Nanobody mutations against a PRC-barrel domain protein

The target was a PRC-barrel domain-containing protein from Pseudomonadota.

Target sequence: MSDMARENHGDLIASDRVEGTTVYNRQGERLGHISNFMVDKRSGQVRYAVLSFGGFLGMGSDHYPLPWSMLNYDTEKGGYVVDLAKDILDQAPRHLPDERPDYDDAYGRSVFHYYGLIYPW

Starting nanobody sequence: QVQLQESGGGLVQAGGSLRLSCAASGRTSLLITMGWFRQAPGKEREFVAAVNLFTGETYYADSVKGRFTISRDNAKNTVFLQMNSLKPEDTAVYYCAGRLPSLSPEYLFDFDYWGKGTQVTVSS

In silico complex, binder last:
Amino acid sequence: MSDMARENHGDLIASDRVEGTTVYNRQGERLGHISNFMVDKRSGQVRYAVLSFGGFLGMGSDHYPLPWSMLNYDTEKGGYVVDLAKDILDQAPRHLPDERPDYDDAYGRSVFHYYGLIYPW
Amino acid sequence: QVQLQESGGGLVQAGGSLRLSCAASGRTSLLITMGWFRQAPGKEREFVAAVNLFTGETYYADSVKGRFTISRDNAKNTVFLQMNSLKPEDTAVYYCAGRLPSLSPEYLFDFDYWGKGTQVTVSS
């Protein structure tokens, strides 16, 4: 299955091609990778891309929910770009991979507001 | 710290246009939103427009929708306010503002850094 199916999707990308994809900042520095999405059960809309950032050799990293609208795919890099400095991440909402909180509305508002976005649900 | 410097203010006839600029300097990587507020004599400062620096999403006060446009030049850390169809009621000091990250959802328009302001005067 090593074909050029990406160009045939148009405005879509398969979820298994997004998970594990590298995330870069605007300057081209690697921030981390996409761990998973958080998808609205009823609408099917992706609300968050969960960034795995920090740690060393896959140990000690945290999960950072990013509102989906912050990500832009870059075909040259083969990954996502967020216009996000590392010092913004220092205080961002995050959790350990195995200690995921409920992504309820209160948590979602704190995440979206942290990034200056209106929480639309 | 972040410093904000406005420019482009002046005197213009009603129906005319002005373009304001705000240059951000210092530790601008901390900013998440930039925007414009205005204050007329004897009135409280009011929100005009803002742009999210990560997504480009824009927000406008109802009194300026359709007439004003906020934009950003990411290469220079500069935001602009294009003001068209100006009215005498738009006369005010216009302040550039910048917002840092905050976990408080009630304060989406609670800005941290402010410029010194630029005067806009619209004559009838």
């Amino acid at each position: 299955m090593s074909d050029m199916a990406r160009e045939n999707h148009g405005d879509l990308i398969a979820s298994d091609r997004v998970e594990g994809t590298t995330v870069y900042n605007r300057q081209g520095e690697r921030l981390g990778h996409i761990s998973n999405f958080m998808v609205d059960k009823r609408s099917g809309q992706v609300r968050y891309a969960v960034l795995s950032f920090g740690g060393f050799l896959g140990m000690g990293s945290d999960h950072y929910p990013l509102p989906w609208s912050m990500l832009n795919y870059d075909t040259e890099k083969g990954g996502y770009v967020v216009d996000l400095a590392k010092d913004i991440l220092d205080q961002a909402p995050r959790h350990l991979p195995d200690e995921r909180p409920d992504y309820d509305d209160a948590y979602g508002r704190s995440v979206f507001h942290y990034y200056g976005l209106i929480y639309p649900w | 710290q972040v410093q904000l410097q406005e420019s482009g203010g002046g005197l213009v006839q009603a129906g005319g246009s002005l373009r304001l600029s705000c240059a951000a300097s210092g530790r601008t990587s901390l900013l998440i939103t930039m925007g414009w507020f205005r204050q007329a004599p004897g009135k409280e400062r009011e929100f005009v427009a803002a742009v999210n620096l990560f997504t480009g999403e824009t927000y406008y006060a109802d009194s300026v929708k359709g007439r004003f446009t906020i934009s950003r030049d990411n290469a220079k850390n500069t935001v602009f306010l294009q003001m068209n169809s100006l009215k005498p009621e738009d006369t005010a000091v216009y302040y550039c503002a910048g917002r840092l990250p905050s976990l408080s959802p009630e304060y989406l328009f609670d800005f941290d850094y402010w410029g010194k302001g630029t005067q806009v005067t619209v004559s009838s």

All structures and binding effects described here were predicted by a model, and none was measured.

The first mutant was R99->N in the binder's CDR3 (numbering is sequential along each chain). The arginine hydrogen-bonded to the backbone of target H113. The score was essentially unchanged, and the starting design remained the running best. N99 made no stable target contact, suggesting that the bond contributed little.

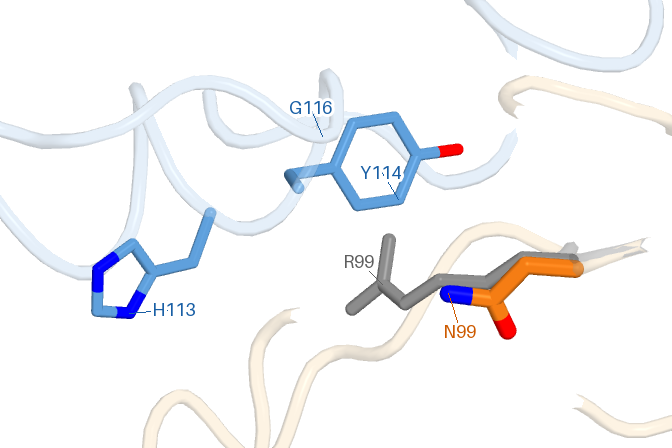
R99->N beside target H113, Y114 and G116, with the old side chain in gray, the new one in orange and target residues in blue. Throughout, dashed lines are the polar contacts of just the one model drawn; the text follows the consensus of the predictions, so the two can differ.

F54->L changed a CDR2 residue that lay against target M70, D83, L84, I88 and Y115. It gave a predicted gain and became the running best. The leucine touched only L84 and Y115 of that group, while binder L30 picked up target I88. This largely hydrophobic patch may have accommodated a compact aliphatic side chain more easily than a rigid ring.

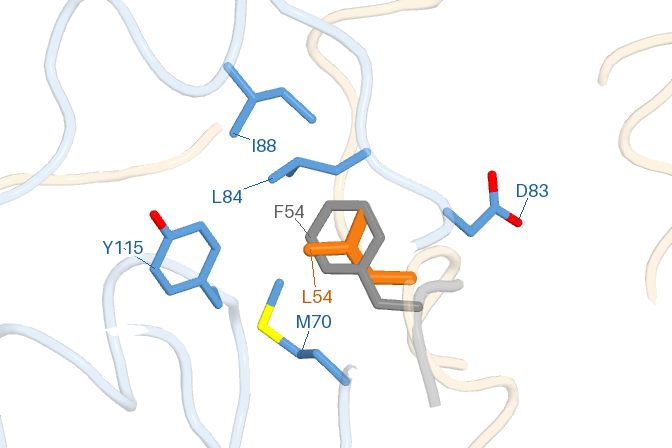
F54->L among target M70, D83, L84, I88 and Y115.

L108->K put a charge in CDR3 where leucine had rested on target G116, L117 and I118. The mutant scored about level with the running best and was not kept. K108 had no lasting contact. Elsewhere, binder K76 formed a salt bridge with target D83 but also approached the like-charged target R26, so opposing effects may have cancelled.

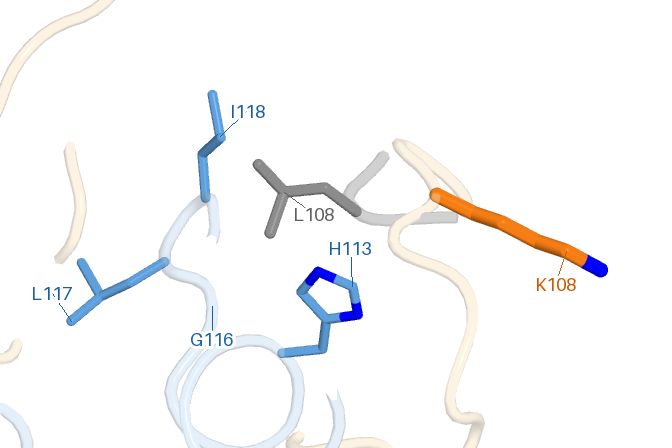
L108->K near target H113, G116, L117 and I118.

L103->F enlarged a CDR3 side chain that touched target Y114. The result was a predicted loss, and leucine stayed. The phenylalanine kept Y114 and also reached target Q91 and P93. These added contacts did not explain the loss, though the ring may have been too bulky to sit comfortably.

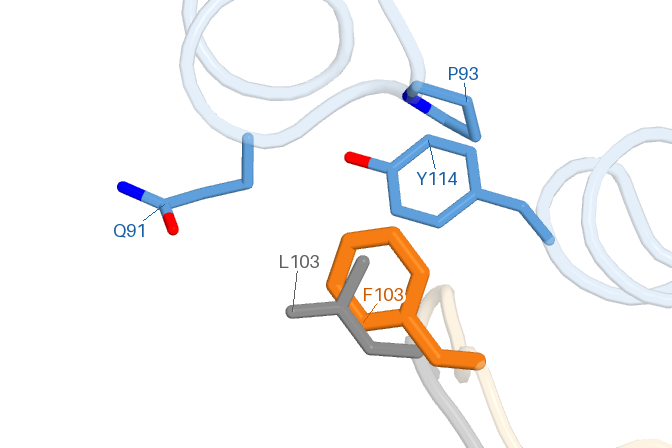
L103->F with target Q91, P93 and Y114.

L103->V shortened the same leucine beside target Y114. This made little difference to the score and was not adopted. Valine still reached Y114, so a modest aliphatic group appeared sufficient here.

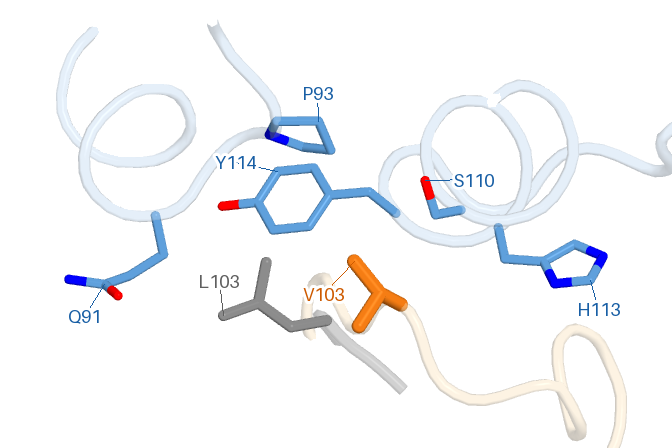
L103->V with target Q91, P93, S110, H113 and Y114.

N52->R replaced a CDR2 asparagine that hydrogen-bonded to the backbone of target Y115 and G116 and leaned on target L117. A large predicted loss followed, and the mutant was discarded. The binder could no longer be placed on the target with confidence. Arginine was probably too long to reproduce those close backbone bonds.

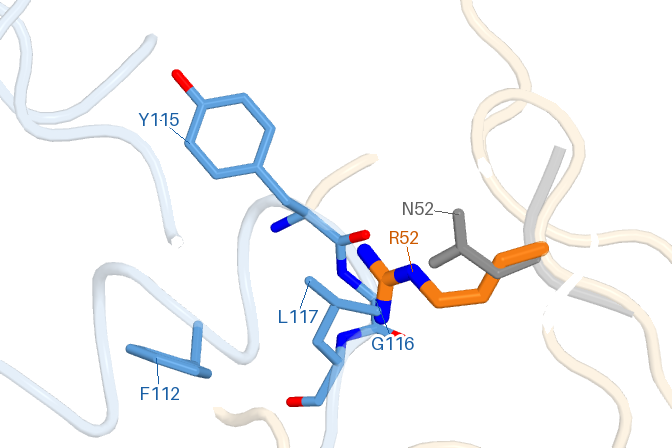
N52->R overlaid on the earlier design's pose, with target F112, Y115, G116 and L117.

P101->N altered a CDR3 proline seated against target I88 and Y114. By the score the mutant was far inferior, so proline was retained. No reliable bound arrangement emerged. The proline likely supplied both a nonpolar surface and a restraint on loop shape, which the polar, more flexible asparagine could not.

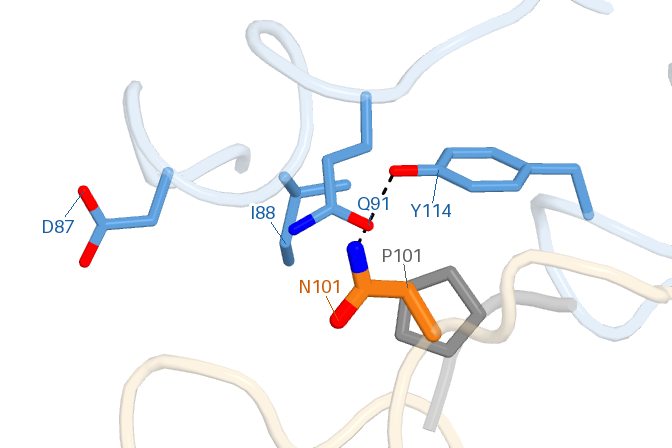
P101->N near target D87, I88, Q91 and Y114.

In CDR1, L30->K replaced a leucine in contact with target D87 and I88. The predicted effect was neutral, and the running best stood. The lysine touched D87 without forming a salt bridge and gave up I88. Binder R27 lost its salt bridge to D87 while binder K76 gained one to target D83, possibly an even trade.

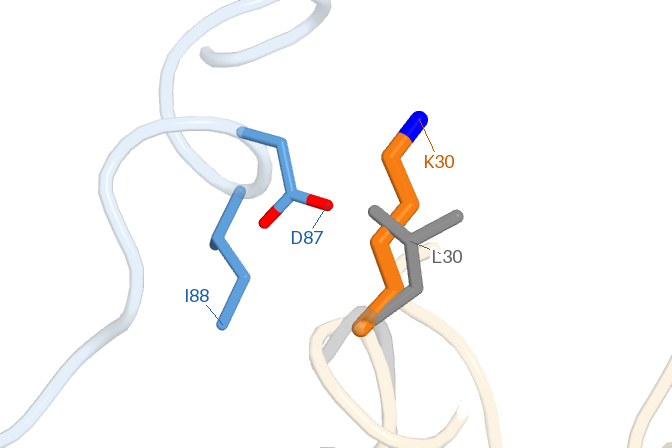
L30->K beside target D87 and I88.

N52->K returned to the binder asparagine that bonded to the backbone of target Y115 and G116 and touched L117. It brought a large predicted loss and was dropped. The model found no dependable placement for the binder. Like arginine, lysine presumably put a long, charged chain where a short, neutral amide had fitted.

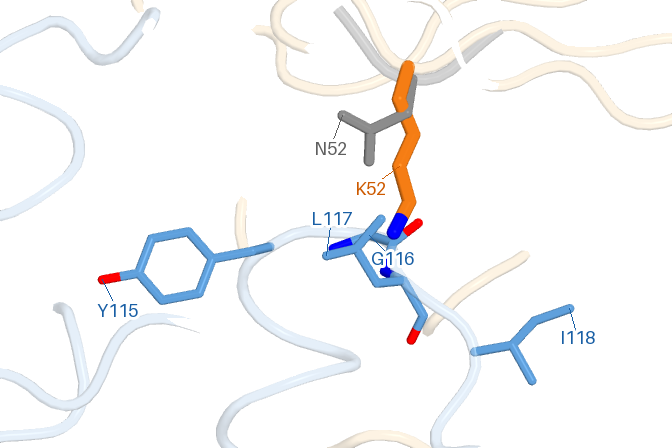
N52->K superimposed on the earlier design's pose, with target Y115, G116, L117 and I118.

I32->L moved the branch point of a CDR1 side chain lying on target Y115. This mutant was inferior by the score and was set aside. L32 touched target I88 as well as Y115, and binder L54 gained target M70. The extra contacts did not account for the result; branching next to the backbone may have suited this position better.

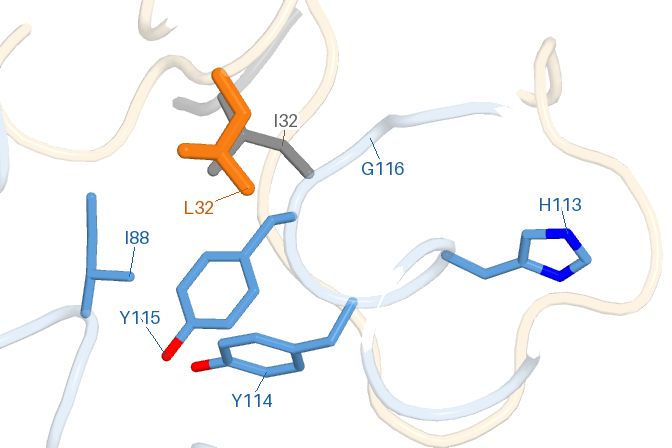
I32->L with target I88, H113, Y114, Y115 and G116.

R99->N was tried again, now in the binder carrying L54, where the arginine still bonded to the backbone of target H113. There was again no clear predicted change, and R99 stayed. The asparagine held no persistent contact, and the salt bridge from binder R27 to target D87 also disappeared. Neither interaction seemed essential.

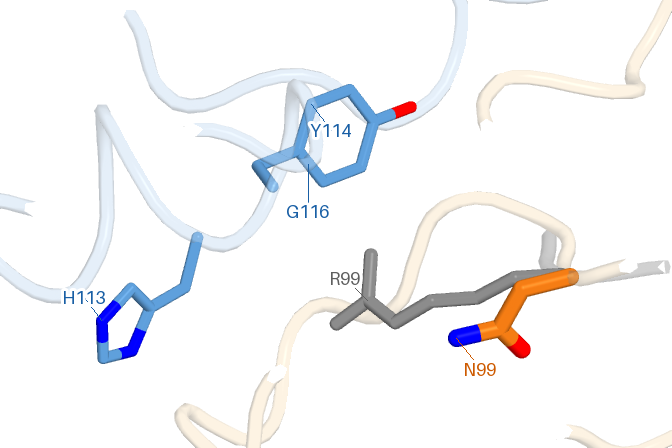
R99->N in the L54 binder, beside target H113, Y114 and G116.

R27->G removed the CDR1 side chain that formed the salt bridge with target D87. The score held roughly steady, and the mutation was not carried forward. Glycine made no regular contact with the target. The ion pair was probably worth little, as is common when water competes for surface charges.

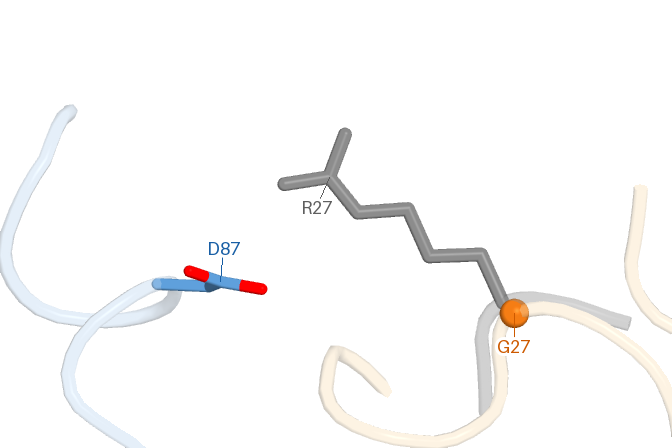
R27->G next to target D87.

N52->V put a nonpolar group in place of the binder amide that bonded to the backbone of target Y115 and G116 alongside L117. The mutant was far inferior by the score and was rejected. Valine kept only the L117 contact. Binder E57 gained target L117 and binder Y59 bonded to the backbone of target I118, while binder R27, L30 and L54 lost their interactions with target D87, I88 and Y115, respectively. Since valine is close to asparagine in size, the missing hydrogen bonds were the likely cause.

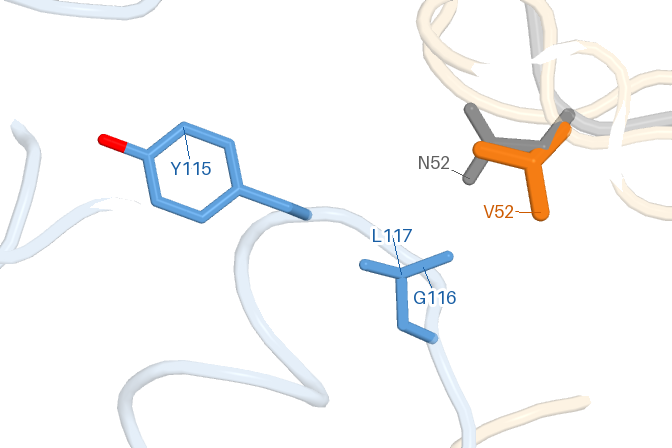
N52->V against target Y115, G116 and L117.

S102->G trimmed a CDR3 serine that only grazed target Y114 in the running best. Neither a gain nor a loss was evident in the prediction, and serine stayed. Glycine made a backbone-to-backbone hydrogen bond with Y114, as serine had in the starting design. The side chain therefore seemed dispensable.

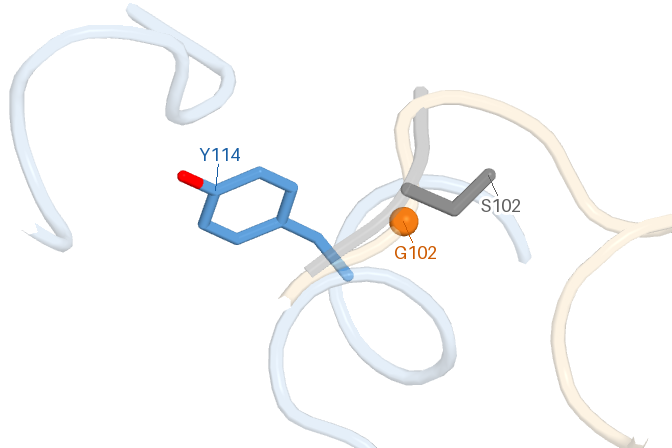
S102->G beside target Y114.

N52->I placed a larger hydrophobic residue at the binder position that engaged target L117 and the backbone of Y115 and G116. The predicted loss was large, and asparagine was retained. Isoleucine touched G116 but made neither hydrogen bond. Target M70 gained binder L54 and lost binder T55, and binder L30 came away from target I88. Nonpolar contact apparently could not substitute for the amide's bonds.

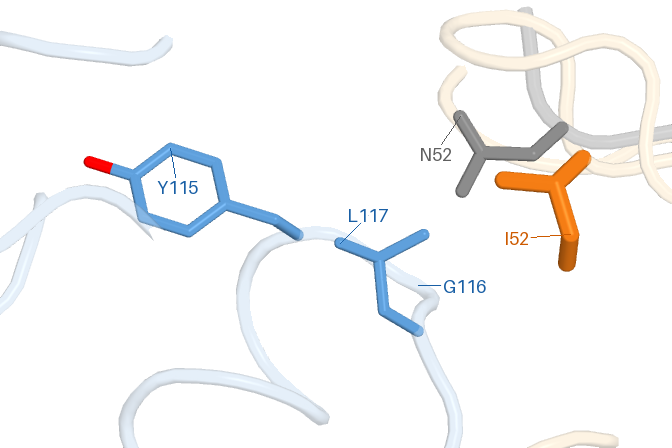
N52->I against target Y115, G116 and L117.

I32->V shortened the CDR1 isoleucine that rested on target Y115. Superior by the score, this mutant became the running best, carrying V32 along with L54. Valine kept the Y115 contact, so the contacts alone offered no explanation. Taken with the leucine result, it suggested a preference for a small side chain branched at the beta carbon.

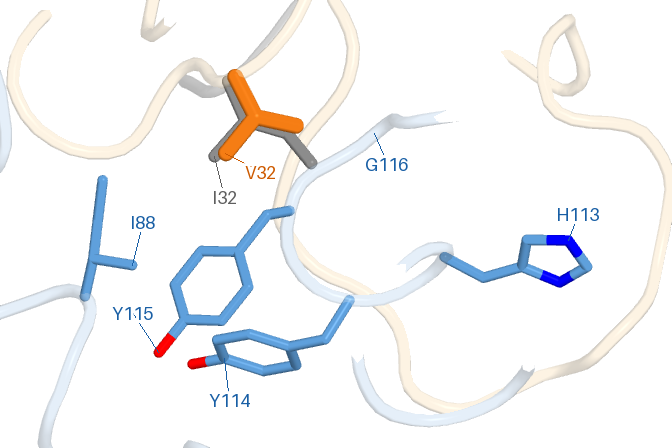
I32->V with target I88, H113, Y114, Y115 and G116.

Y107->S removed a CDR3 aromatic ring that had no sustained contact with the target. The mutant was on a par with the running best and was not taken up. Serine did not engage the target either, consistent with a position outside the interface.

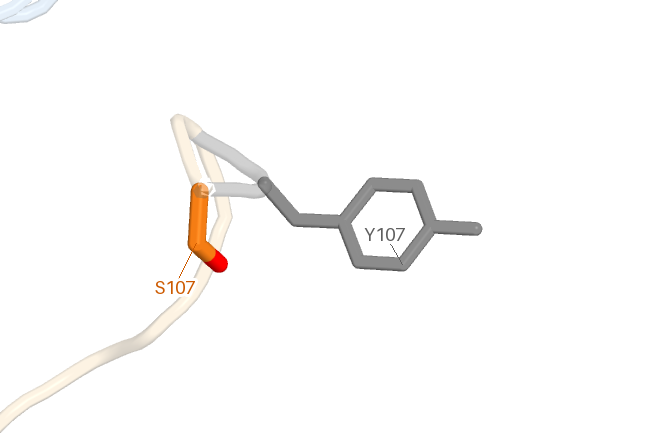
Y107->S, with no target residue close enough to draw.

P105->K replaced a CDR3 proline that by then only brushed target H113. It produced a predicted gain and became the running best. The lysine made no stable target contact, leaving the gain unexplained by any direct interaction. A change in loop flexibility or surface charge was a possible cause.

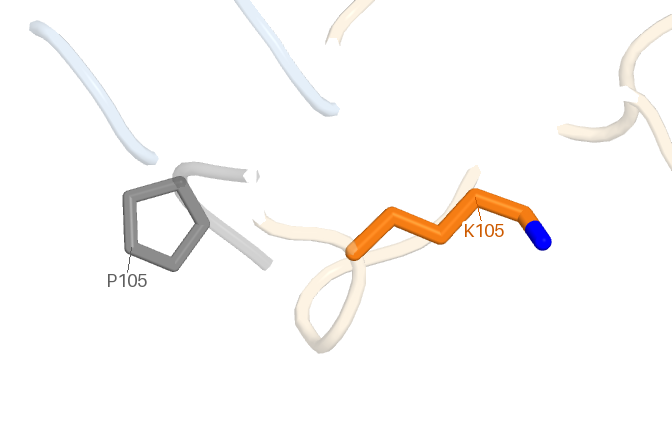
P105->K with the old binder overlaid on the new pose and no target residue near enough to draw.

The best design overall carried F54->L/I32->V/P105->K. It was far superior to the starting nanobody by the score, and its interface was predicted with confidence.

Final sequence: QVQLQESGGGLVQAGGSLRLSCAASGRTSLLVTMGWFRQAPGKEREFVAAVNLLTGETYYADSVKGRFTISRDNAKNTVFLQMNSLKPEDTAVYYCAGRLPSLSKEYLFDFDYWGKGTQVTVSS

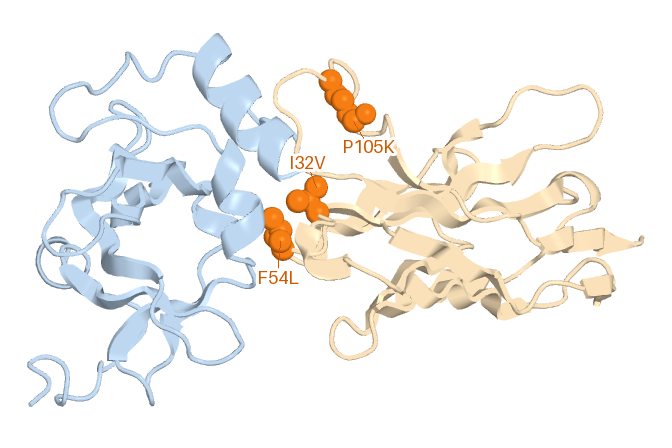
The final complex, with the target in pale blue, the binder in pale orange and the side chains changed by F54->L/I32->V/P105->K as orange spheres.

The predictions favored a binder built around the target stretch from Y114 to I118 and the neighboring hydrophobic M70, L84 and I88. The clearest requirements were asparagine at binder position 52, bonding to the backbone of target Y115 and G116, and proline at 101, against target I88 and Y114, although only one alternative to that proline was tried. Around them, compact aliphatic binder residues were preferred: valine at 32 on target Y115, leucine at 54 on target M70, L84 and Y115, and leucine or valine at 103 on target Y114. Binder T55 and Y59 also contacted the target but were not varied.

Binder positions 27, 30, 99, 102, 107 and 108 tolerated the mutations tried, and lysine was favored over proline at 105 despite making no direct contact. The predictions argued against long, positively charged or hydrophobic replacements for binder N52, asparagine at 101, phenylalanine at 54 or 103, and leucine at 32. Touching more of the target did not by itself improve predicted binding; side-chain shape and the hydrogen bonds from N52 appeared to matter more.